The target is a DUF86 domain-containing protein from Actinomycetes. Its binding site is a mostly helical surface bordered by a short loop, and the binder is an antibody Fv.

Target sequence: MRTDAELAREALAHLDILRAHLDRGDYSDVLISDAVNMRLAAAIEVIERTSDDFRERAFGDRWKDIWSTRNRIAHGYAAVDGTILRATIENDLPAFESALRILLT

Starting Fv: VH: QVQLVQSGAEVKKPGSSVKVSCKASGYTFIDSVMHWVRQAPGQGLEWIGVIIPHGGYAAYNQKFKGRATITADKSTSTAYMELSSLRSEDTAVYYCARGSKIPSVGYLGMDVWGQGTLVTVSS VL: QIQLTQSPSSLSASVGDRVTITCSASSSITLNYWYQQKPGKAPKAWIYKASNLASGVPSRFSGSGSGTDYTLTISSLQPEDFATYYCQQGYELPVTFGGGTKVEIK

The predicted pose of the binder on its target:
Amino acid sequence: MRTDAELAREALAHLDILRAHLDRGDYSDVLISDAVNMRLAAAIEVIERTSDDFRERAFGDRWKDIWSTRNRIAHGYAAVDGTILRATIENDLPAFESALRILLT
Amino acid sequence: QVQLVQSGAEVKKPGSSVKVSCKASGYTFIDSVMHWVRQAPGQGLEWIGVIIPHGGYAAYNQKFKGRATITADKSTSTAYMELSSLRSEDTAVYYCARGSKIPSVGYLGMDVWGQGTLVTVSS
Amino acid sequence: QIQLTQSPSSLSASVGDRVTITCSASSSITLNYWYQQKPGKAPKAWIYKASNLASGVPSRFSGSGSGTDYTLTISSLQPEDFATYYCQQGYELPVTFGGGTKVEIK
Repeated sequence: MRTDAELAREALAHLDILRAHLDRGDYSDVLISDAVNMRLAAAIEVIERTSDDFRERAFGDRWKDIWSTRNRIAHGYAAVDGTILRATIENDLPAFESALRILLT
Repeated sequence: QVQLVQSGAEVKKPGSSVKVSCKASGYTFIDSVMHWVRQAPGQGLEWIGVIIPHGGYAAYNQKFKGRATITADKSTSTAYMELSSLRSEDTAVYYCARGSKIPSVGYLGMDVWGQGTLVTVSS
Repeated sequence: QIQLTQSPSSLSASVGDRVTITCSASSSITLNYWYQQKPGKAPKAWIYKASNLASGVPSRFSGSGSGTDYTLTISSLQPEDFATYYCQQGYELPVTFGGGTKVEIK
């Protein structure tokens, strides 16, 4: 059984790879978009396995919206408008990633 | 616009505590984090820690763990840093700084700084 | 923790000179900011993500670098550029700063 810290590090590893994909292309490339979606969903899914206390400290009420993003990806919304993915990455991912890094100290 | 306004200068005796406030305005307080950084006279910048105001979680530089306490009051958009067991080497200007709102930088960069609060520790 | 080593620690140069400041990280990072600080004032965000000028920063400033090696360059030094410059990383916690480079005008 992995600790909250171990899970947070795993989520950050997915996000590191996500950013490497974005360094190679953009959301209009379906290969990049699919890879980014998979890594984003994987990172969120890993964080779902953390304690309720960890998620409350990191995200508070925002966790529901974060989980909703993963559900949209997982339930076959593969044709999700690239605008929605772009907005998620630009507006929500920095807060998600920064909070994880802060809680790991 | 965005402003971080800190409490005024303090003179403290060794062994006492100080609590510095940082009132934020011009943005939604819970949308970023708040850092605390200090600068001893003639010296460089030293990170003390950071708080996530929404959840109240604070992370600290190990150097200050046990002596520093960072808190936030969402209702007044104010962050606080308390440093206990003060020594003469704690004499410094203490800054609050907002986590950057530039997406590619992330919250662990600092885009707006308070004016600083001089804390002088002398016997 | 990641050490940022700035070089030089201080320099003195004439108006119009080209000035280059370096920041070397102990391991590969993405640099968050360069800050400019004038005496008695708070630091100001100056360059973000290695090469992007913050709002209001004169175009004589530029930044470059990746991985472990970063530079800030002033193409033609002006009297108002007298300040100390700090690099900063938050790629890993704790957040760390370089030791600063003090730029003095002859």

All structures and binding effects described here are computed rather than measured. Residues are numbered sequentially along each chain, not by an antibody scheme. Each mutant is made from, and compared with, the best design so far, called the reference.

Compared with the starting reference, the mutant carrying heavy-chain Ala59 to Leu shows a large loss of predicted affinity. The alanine, in CDR-H2, rests against target Thr105. The mutant cannot be placed reliably on the target, so the cause is an inference: leucine may be too bulky for a space that suits a methyl group.

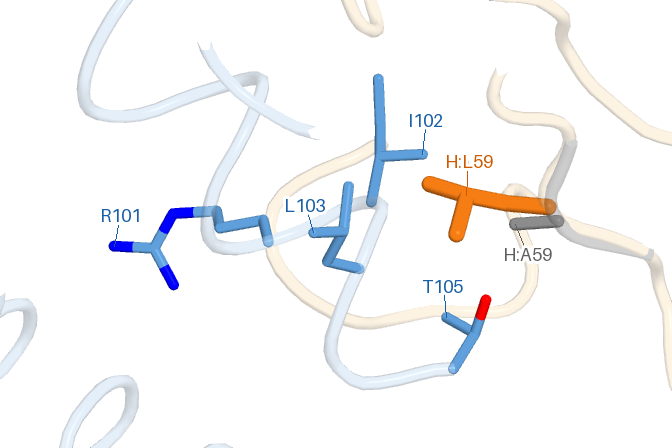
Heavy-chain Ala59 to Leu is overlaid on the reference pose near target Ile102 and Thr105, with the old side chain gray, the new orange and the target blue. Dashes in these pictures mark polar contacts in a single prediction; the text follows the consensus of the predictions, so the two can differ.

A CDR-H3 mutant combining heavy-chain Gly106 to Asp and Leu108 to Phe is predicted to bind far worse than the reference. Gly106 only grazes target Pro94 and Ser98, while Leu108 lies against target Arg101 and Ile102. No dependable complex emerges, and the effect of the added charge cannot be separated from that of the larger ring.

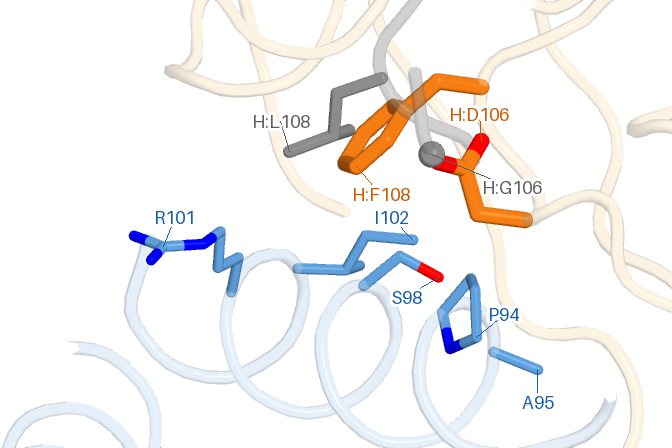
Heavy-chain Gly106 to Asp and Leu108 to Phe appear with target Pro94, Ser98, Arg101 and Ile102.

Within CDR-H2, heavy-chain Tyr57 to Leu decreases the computed affinity. The tyrosine covers target Ile102 and Leu103. Although the mutant's placement is uncertain, a shorter, branched side chain probably spans this hydrophobic pair less well than a broad ring.

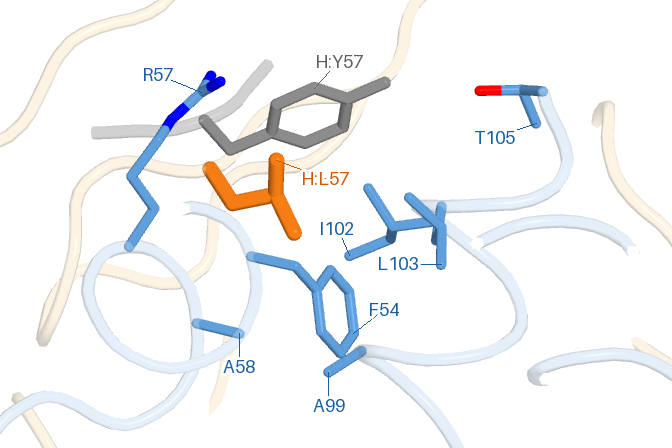
Heavy-chain Tyr57 to Leu is shown near target Ile102 and Leu103.

If heavy-chain Gly106 is mutated to Leu, the Fv is expected to bind worse. The glycine's light touch on target Pro94 and Ser98 explains little, and the mutant's contacts are unresolved. A bulky nonpolar group may fit poorly beside the polar target residues Glu97 and Ser98.

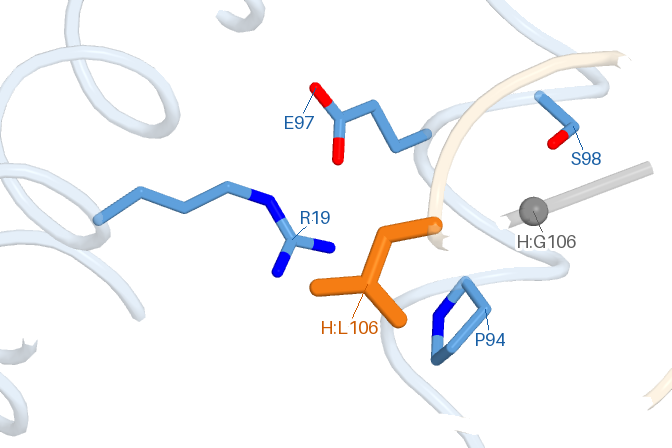
Heavy-chain Gly106 to Leu is overlaid on the reference pose near target Pro94, Glu97 and Ser98.

Modelling estimates that heavy-chain Ile52 to Ser greatly diminishes binding. This CDR-H2 isoleucine sits against target Ala99 and Ile102, whereas the mutant finds no convincing binding mode. Small, polar serine presumably leaves that nonpolar patch poorly covered.

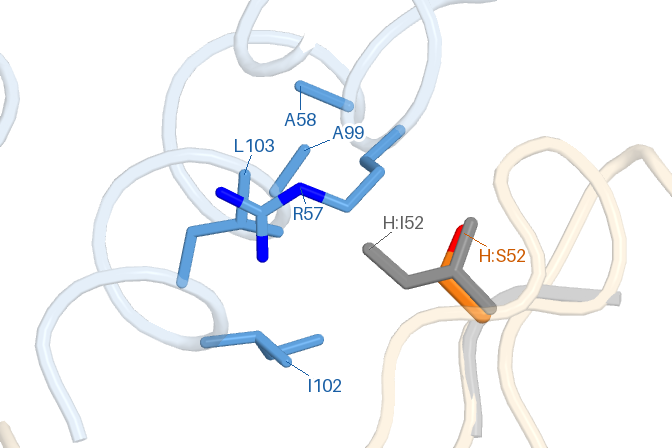
Heavy-chain Ile52 to Ser is overlaid on the reference pose near target Ala99 and Ile102.

Relative to the reference, the mutant carrying light-chain Leu93 to Ile shows essentially unchanged predicted affinity. The CDR-L3 leucine contacts target Thr105, and isoleucine reaches both Thr105 and Ile102. The two isomers seem to serve equally well despite the extra contact, and leucine stays.

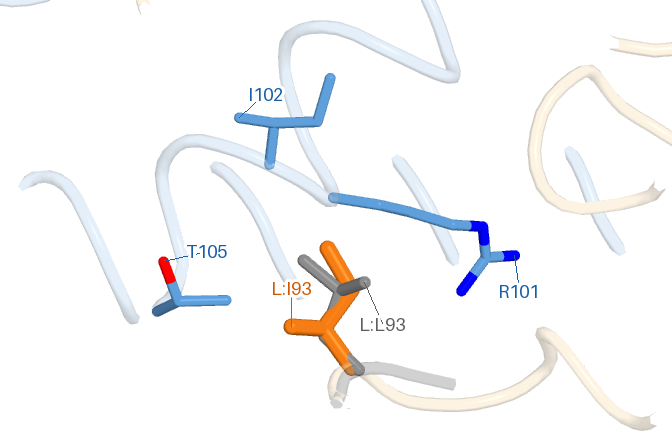
Light-chain Leu93 to Ile appears beside target Ile102 and Thr105.

The mutant pairing heavy-chain Pro103 to Lys with Ser104 to Gly is predicted to bind better than the reference. In CDR-H3, the proline lies against target Glu90 and Pro94; the lysine lies along target Glu90 and Asn91 and forms a salt bridge with the glutamate. The serine has no lasting contact, while the glycine brushes target Glu90 and Pro94. Charge pairing and a more flexible loop may both help, but neither mutation is tested alone. Both enter the reference.

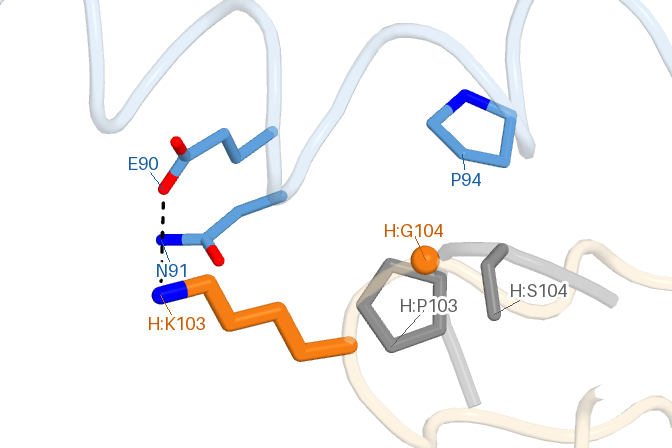
Heavy-chain Pro103 to Lys and Ser104 to Gly appear with target Glu90, Asn91 and Pro94.

Together, heavy-chain His54 to Leu and Val105 to Asp sharply decrease the computed affinity. His54, in CDR-H2, touches target Gly60 and hydrogen bonds to the backbone of target Asp61, while Val105, in CDR-H3, skims target Pro94. A leucine side chain cannot make that bond, and aspartate may be costly to desolvate near proline. Without a trustworthy structure, either explanation remains possible.

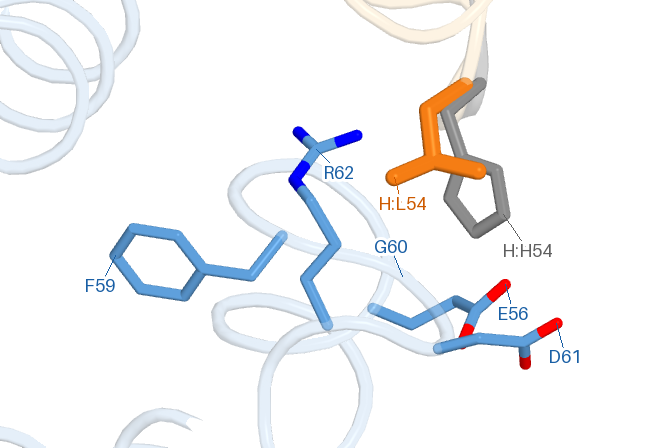
Heavy-chain His54 to Leu is overlaid on the reference pose near target Gly60, Asp61 and Arg62.

If heavy-chain Gly106 becomes Asn, the Fv is expected to bind far better. Where glycine only grazes target Pro94, Ala95 and Ser98, asparagine rests on target Glu97 and hydrogen bonds to it. Elsewhere, the heavy-chain Gly104 backbone gains hydrogen bonds to target Arg19 and the target Glu90 backbone, and heavy-chain His54 meets target Arg62. An amide can donate a hydrogen bond to a carboxylate, as leucine cannot, and this may help seat the whole loop. Asn106 is carried forward.

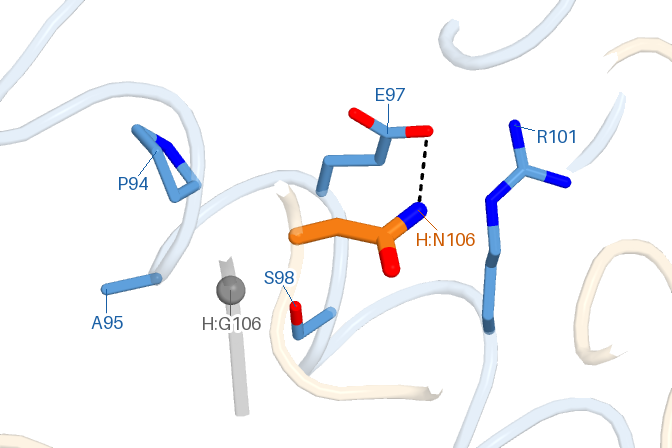
Heavy-chain Gly106 to Asn is shown with target Pro94, Glu97 and Ser98.

Modelling estimates that heavy-chain Gly104 to Trp with Leu108 to Tyr greatly diminishes binding. In the reference, the glycine's backbone bonds to target Arg19 and Glu90, and the leucine fits against target Ser98 and Arg101. The mutant has no well-defined position on the target; either aromatic ring might crowd CDR-H3 out of place.

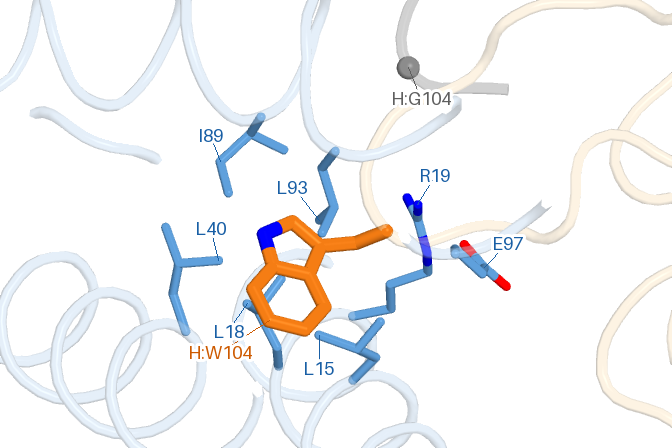
Heavy-chain Gly104 to Trp is overlaid on the reference pose near target Arg19, Ile89 and Glu97.

Compared with the reference, the mutant carrying heavy-chain Ile52 to Leu shows about the same predicted affinity. Leucine keeps the contact with target Ile102 but gives up Ala99, and heavy-chain Lys103 loses its packing against target Glu90. Set beside the serine result, this suggests that hydrophobic bulk matters more here than exact branching. Isoleucine is retained.

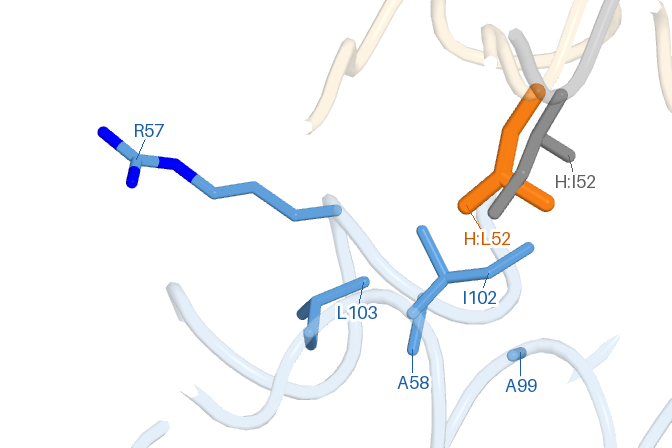
Heavy-chain Ile52 to Leu appears beside target Ala99 and Ile102.

The heavy-chain Val50 to Phe mutant is predicted to bind far worse than the reference. This CDR-H2 valine is among the side chains surrounding target Ile102. No reliable complex is obtained, plausibly because the cluster has no room for a phenyl ring.

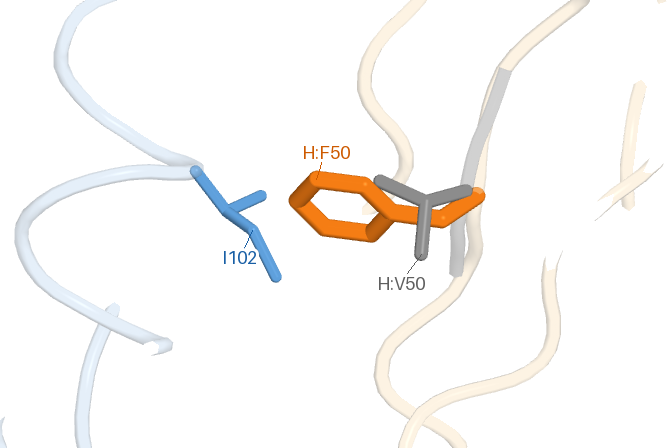
Heavy-chain Val50 to Phe is overlaid on the reference pose near target Ile102.

In combination, heavy-chain His54 to Glu and light-chain Gly90 to Trp strongly decrease the computed affinity. The histidine hydrogen bonds to target Asp61 and leans on target Arg62, while the CDR-L3 glycine just reaches target Arg101. The mutant's geometry is uncertain. Glutamate may repel the aspartate, tryptophan may crowd the interface, or both.

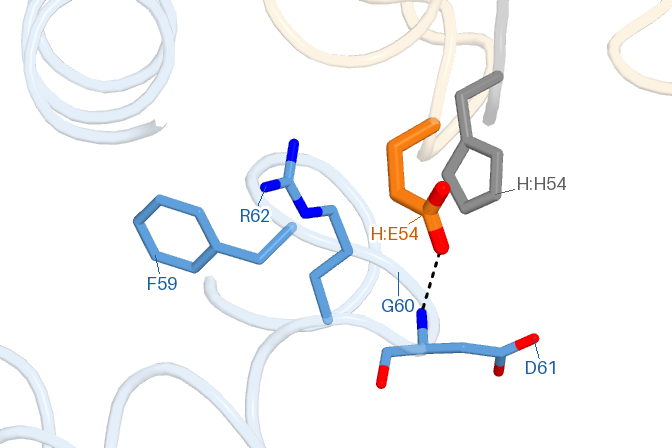
Heavy-chain His54 to Glu is shown with target Asp61 and Arg62.

If heavy-chain Ala59 to Leu and Tyr107 to Trp are made together, the Fv is expected to bind far worse. Ala59 now only brushes target Ile102. Tyr107, in CDR-H3, spreads over target Pro94, Ala95 and Ser98, with a hydrogen bond from its backbone to the serine. The new contacts cannot be assigned, and since Ala59 to Leu alone is very damaging in the starting design, little can be concluded about tryptophan.

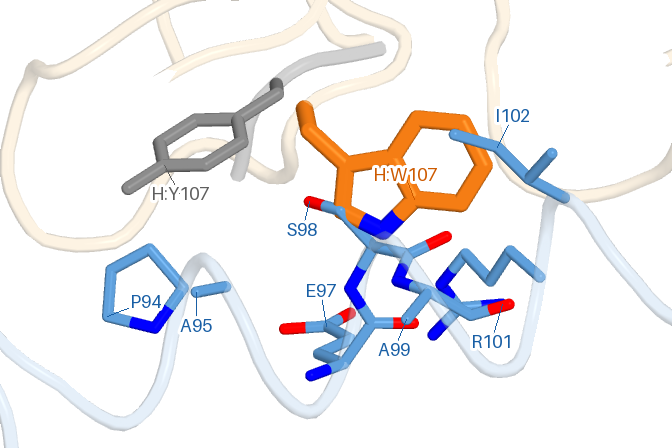
Heavy-chain Tyr107 to Trp is overlaid on the reference pose near target Pro94, Ala95 and Ser98.

Modelling estimates that heavy-chain Gly55 to Thr boosts binding. This CDR-H2 glycine has no stable target contact, whereas threonine hydrogen bonds to the backbone of target Arg57 and nestles against Arg57 and Phe59. Its hydroxyl and methyl groups appear to suit this mixed polar and nonpolar edge. The heavy-chain Ile30 backbone also gains a hydrogen bond to target Arg62, and light-chain Tyr91 settles against target Asp16. Thr55 joins the reference.

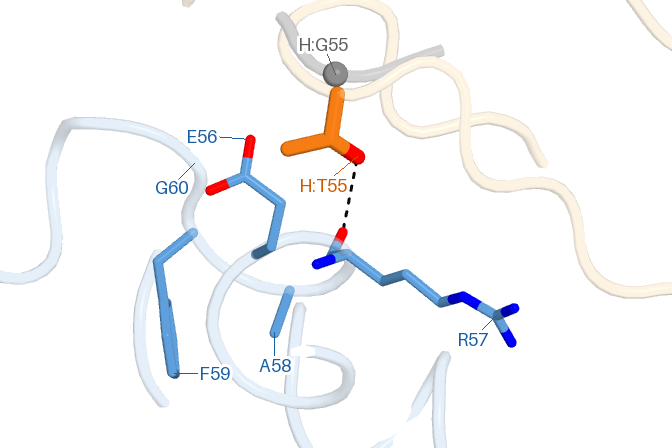
Heavy-chain Gly55 to Thr appears beside target Arg57 and Phe59.

Relative to this reference, the mutant carrying heavy-chain Gly104 to Tyr shows no appreciable change in predicted affinity. Tyrosine preserves the main-chain hydrogen bond with target Glu90, adds hydrogen bonds to target Glu90 and Arg19, and lies against target Leu22, Ile89 and Glu90. The position apparently tolerates a ring, but the contacts do not explain the lack of gain. Glycine stays.

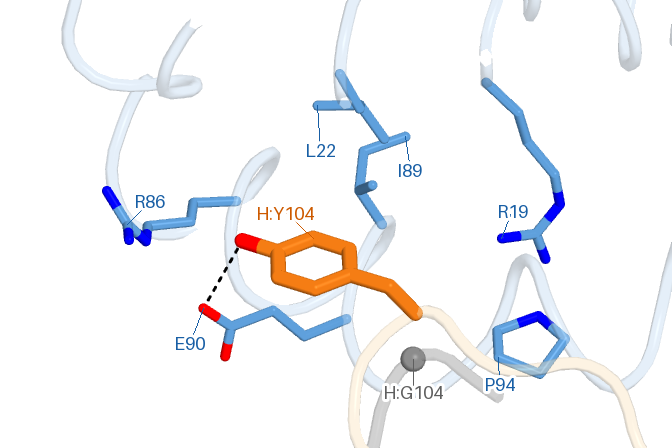
Heavy-chain Gly104 to Tyr is shown with target Arg19, Leu22, Ile89 and Glu90.

The best design overall carries heavy-chain Gly55 to Thr, Pro103 to Lys, Ser104 to Gly and Gly106 to Asn. It is predicted to bind far better than the start, and its interface is modelled with confidence.

Final Fv: VH: QVQLVQSGAEVKKPGSSVKVSCKASGYTFIDSVMHWVRQAPGQGLEWIGVIIPHTGYAAYNQKFKGRATITADKSTSTAYMELSSLRSEDTAVYYCARGSKIKGVNYLGMDVWGQGTLVTVSS VL: QIQLTQSPSSLSASVGDRVTITCSASSSITLNYWYQQKPGKAPKAWIYKASNLASGVPSRFSGSGSGTDYTLTISSLQPEDFATYYCQQGYELPVTFGGGTKVEIK

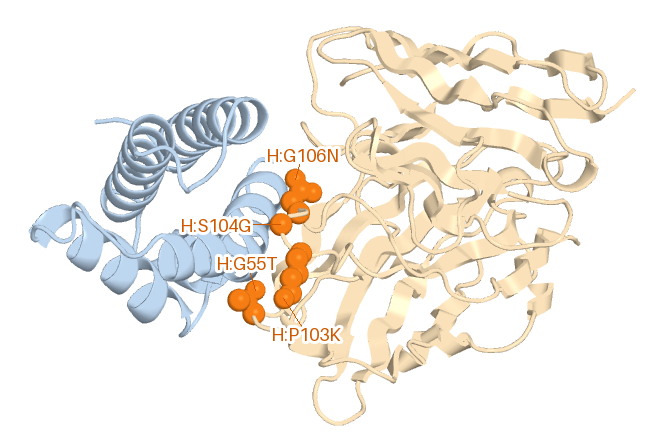
The final complex shows the target in pale blue and the Fv in pale orange, with side chains that differ from the start as orange spheres.

For this target, the predictions favor a closely fitted hydrophobic center around its Ile102: a compact heavy-chain Val50, isoleucine or leucine at heavy-chain 52, the ring of heavy-chain Tyr57, and leucine or isoleucine at light-chain 93. Heavy-chain Tyr107 and Leu108 extend the packing along the same helix.

Around that center, they favor well-placed polar groups: heavy-chain Asn106 for target Glu97, and heavy-chain Thr55 for the target Arg57 backbone. Heavy-chain His54 and Asp31 engage target Asp61 and Arg62, respectively, and light-chain Tyr91 bridges target Asp16 and Arg101. Heavy-chain Lys103 and Gly104 are favored as a pair, although the final model retains the glycine's backbone bond to target Glu90 and not the lysine's salt bridge.

On the heavy chain, the predictions argue against added bulk at 50 and 59, a small polar residue at 52, and leucine at 57 or 106. Replacing heavy-chain His54, Tyr107 or Leu108 also calls for caution, though that evidence comes only from double mutants.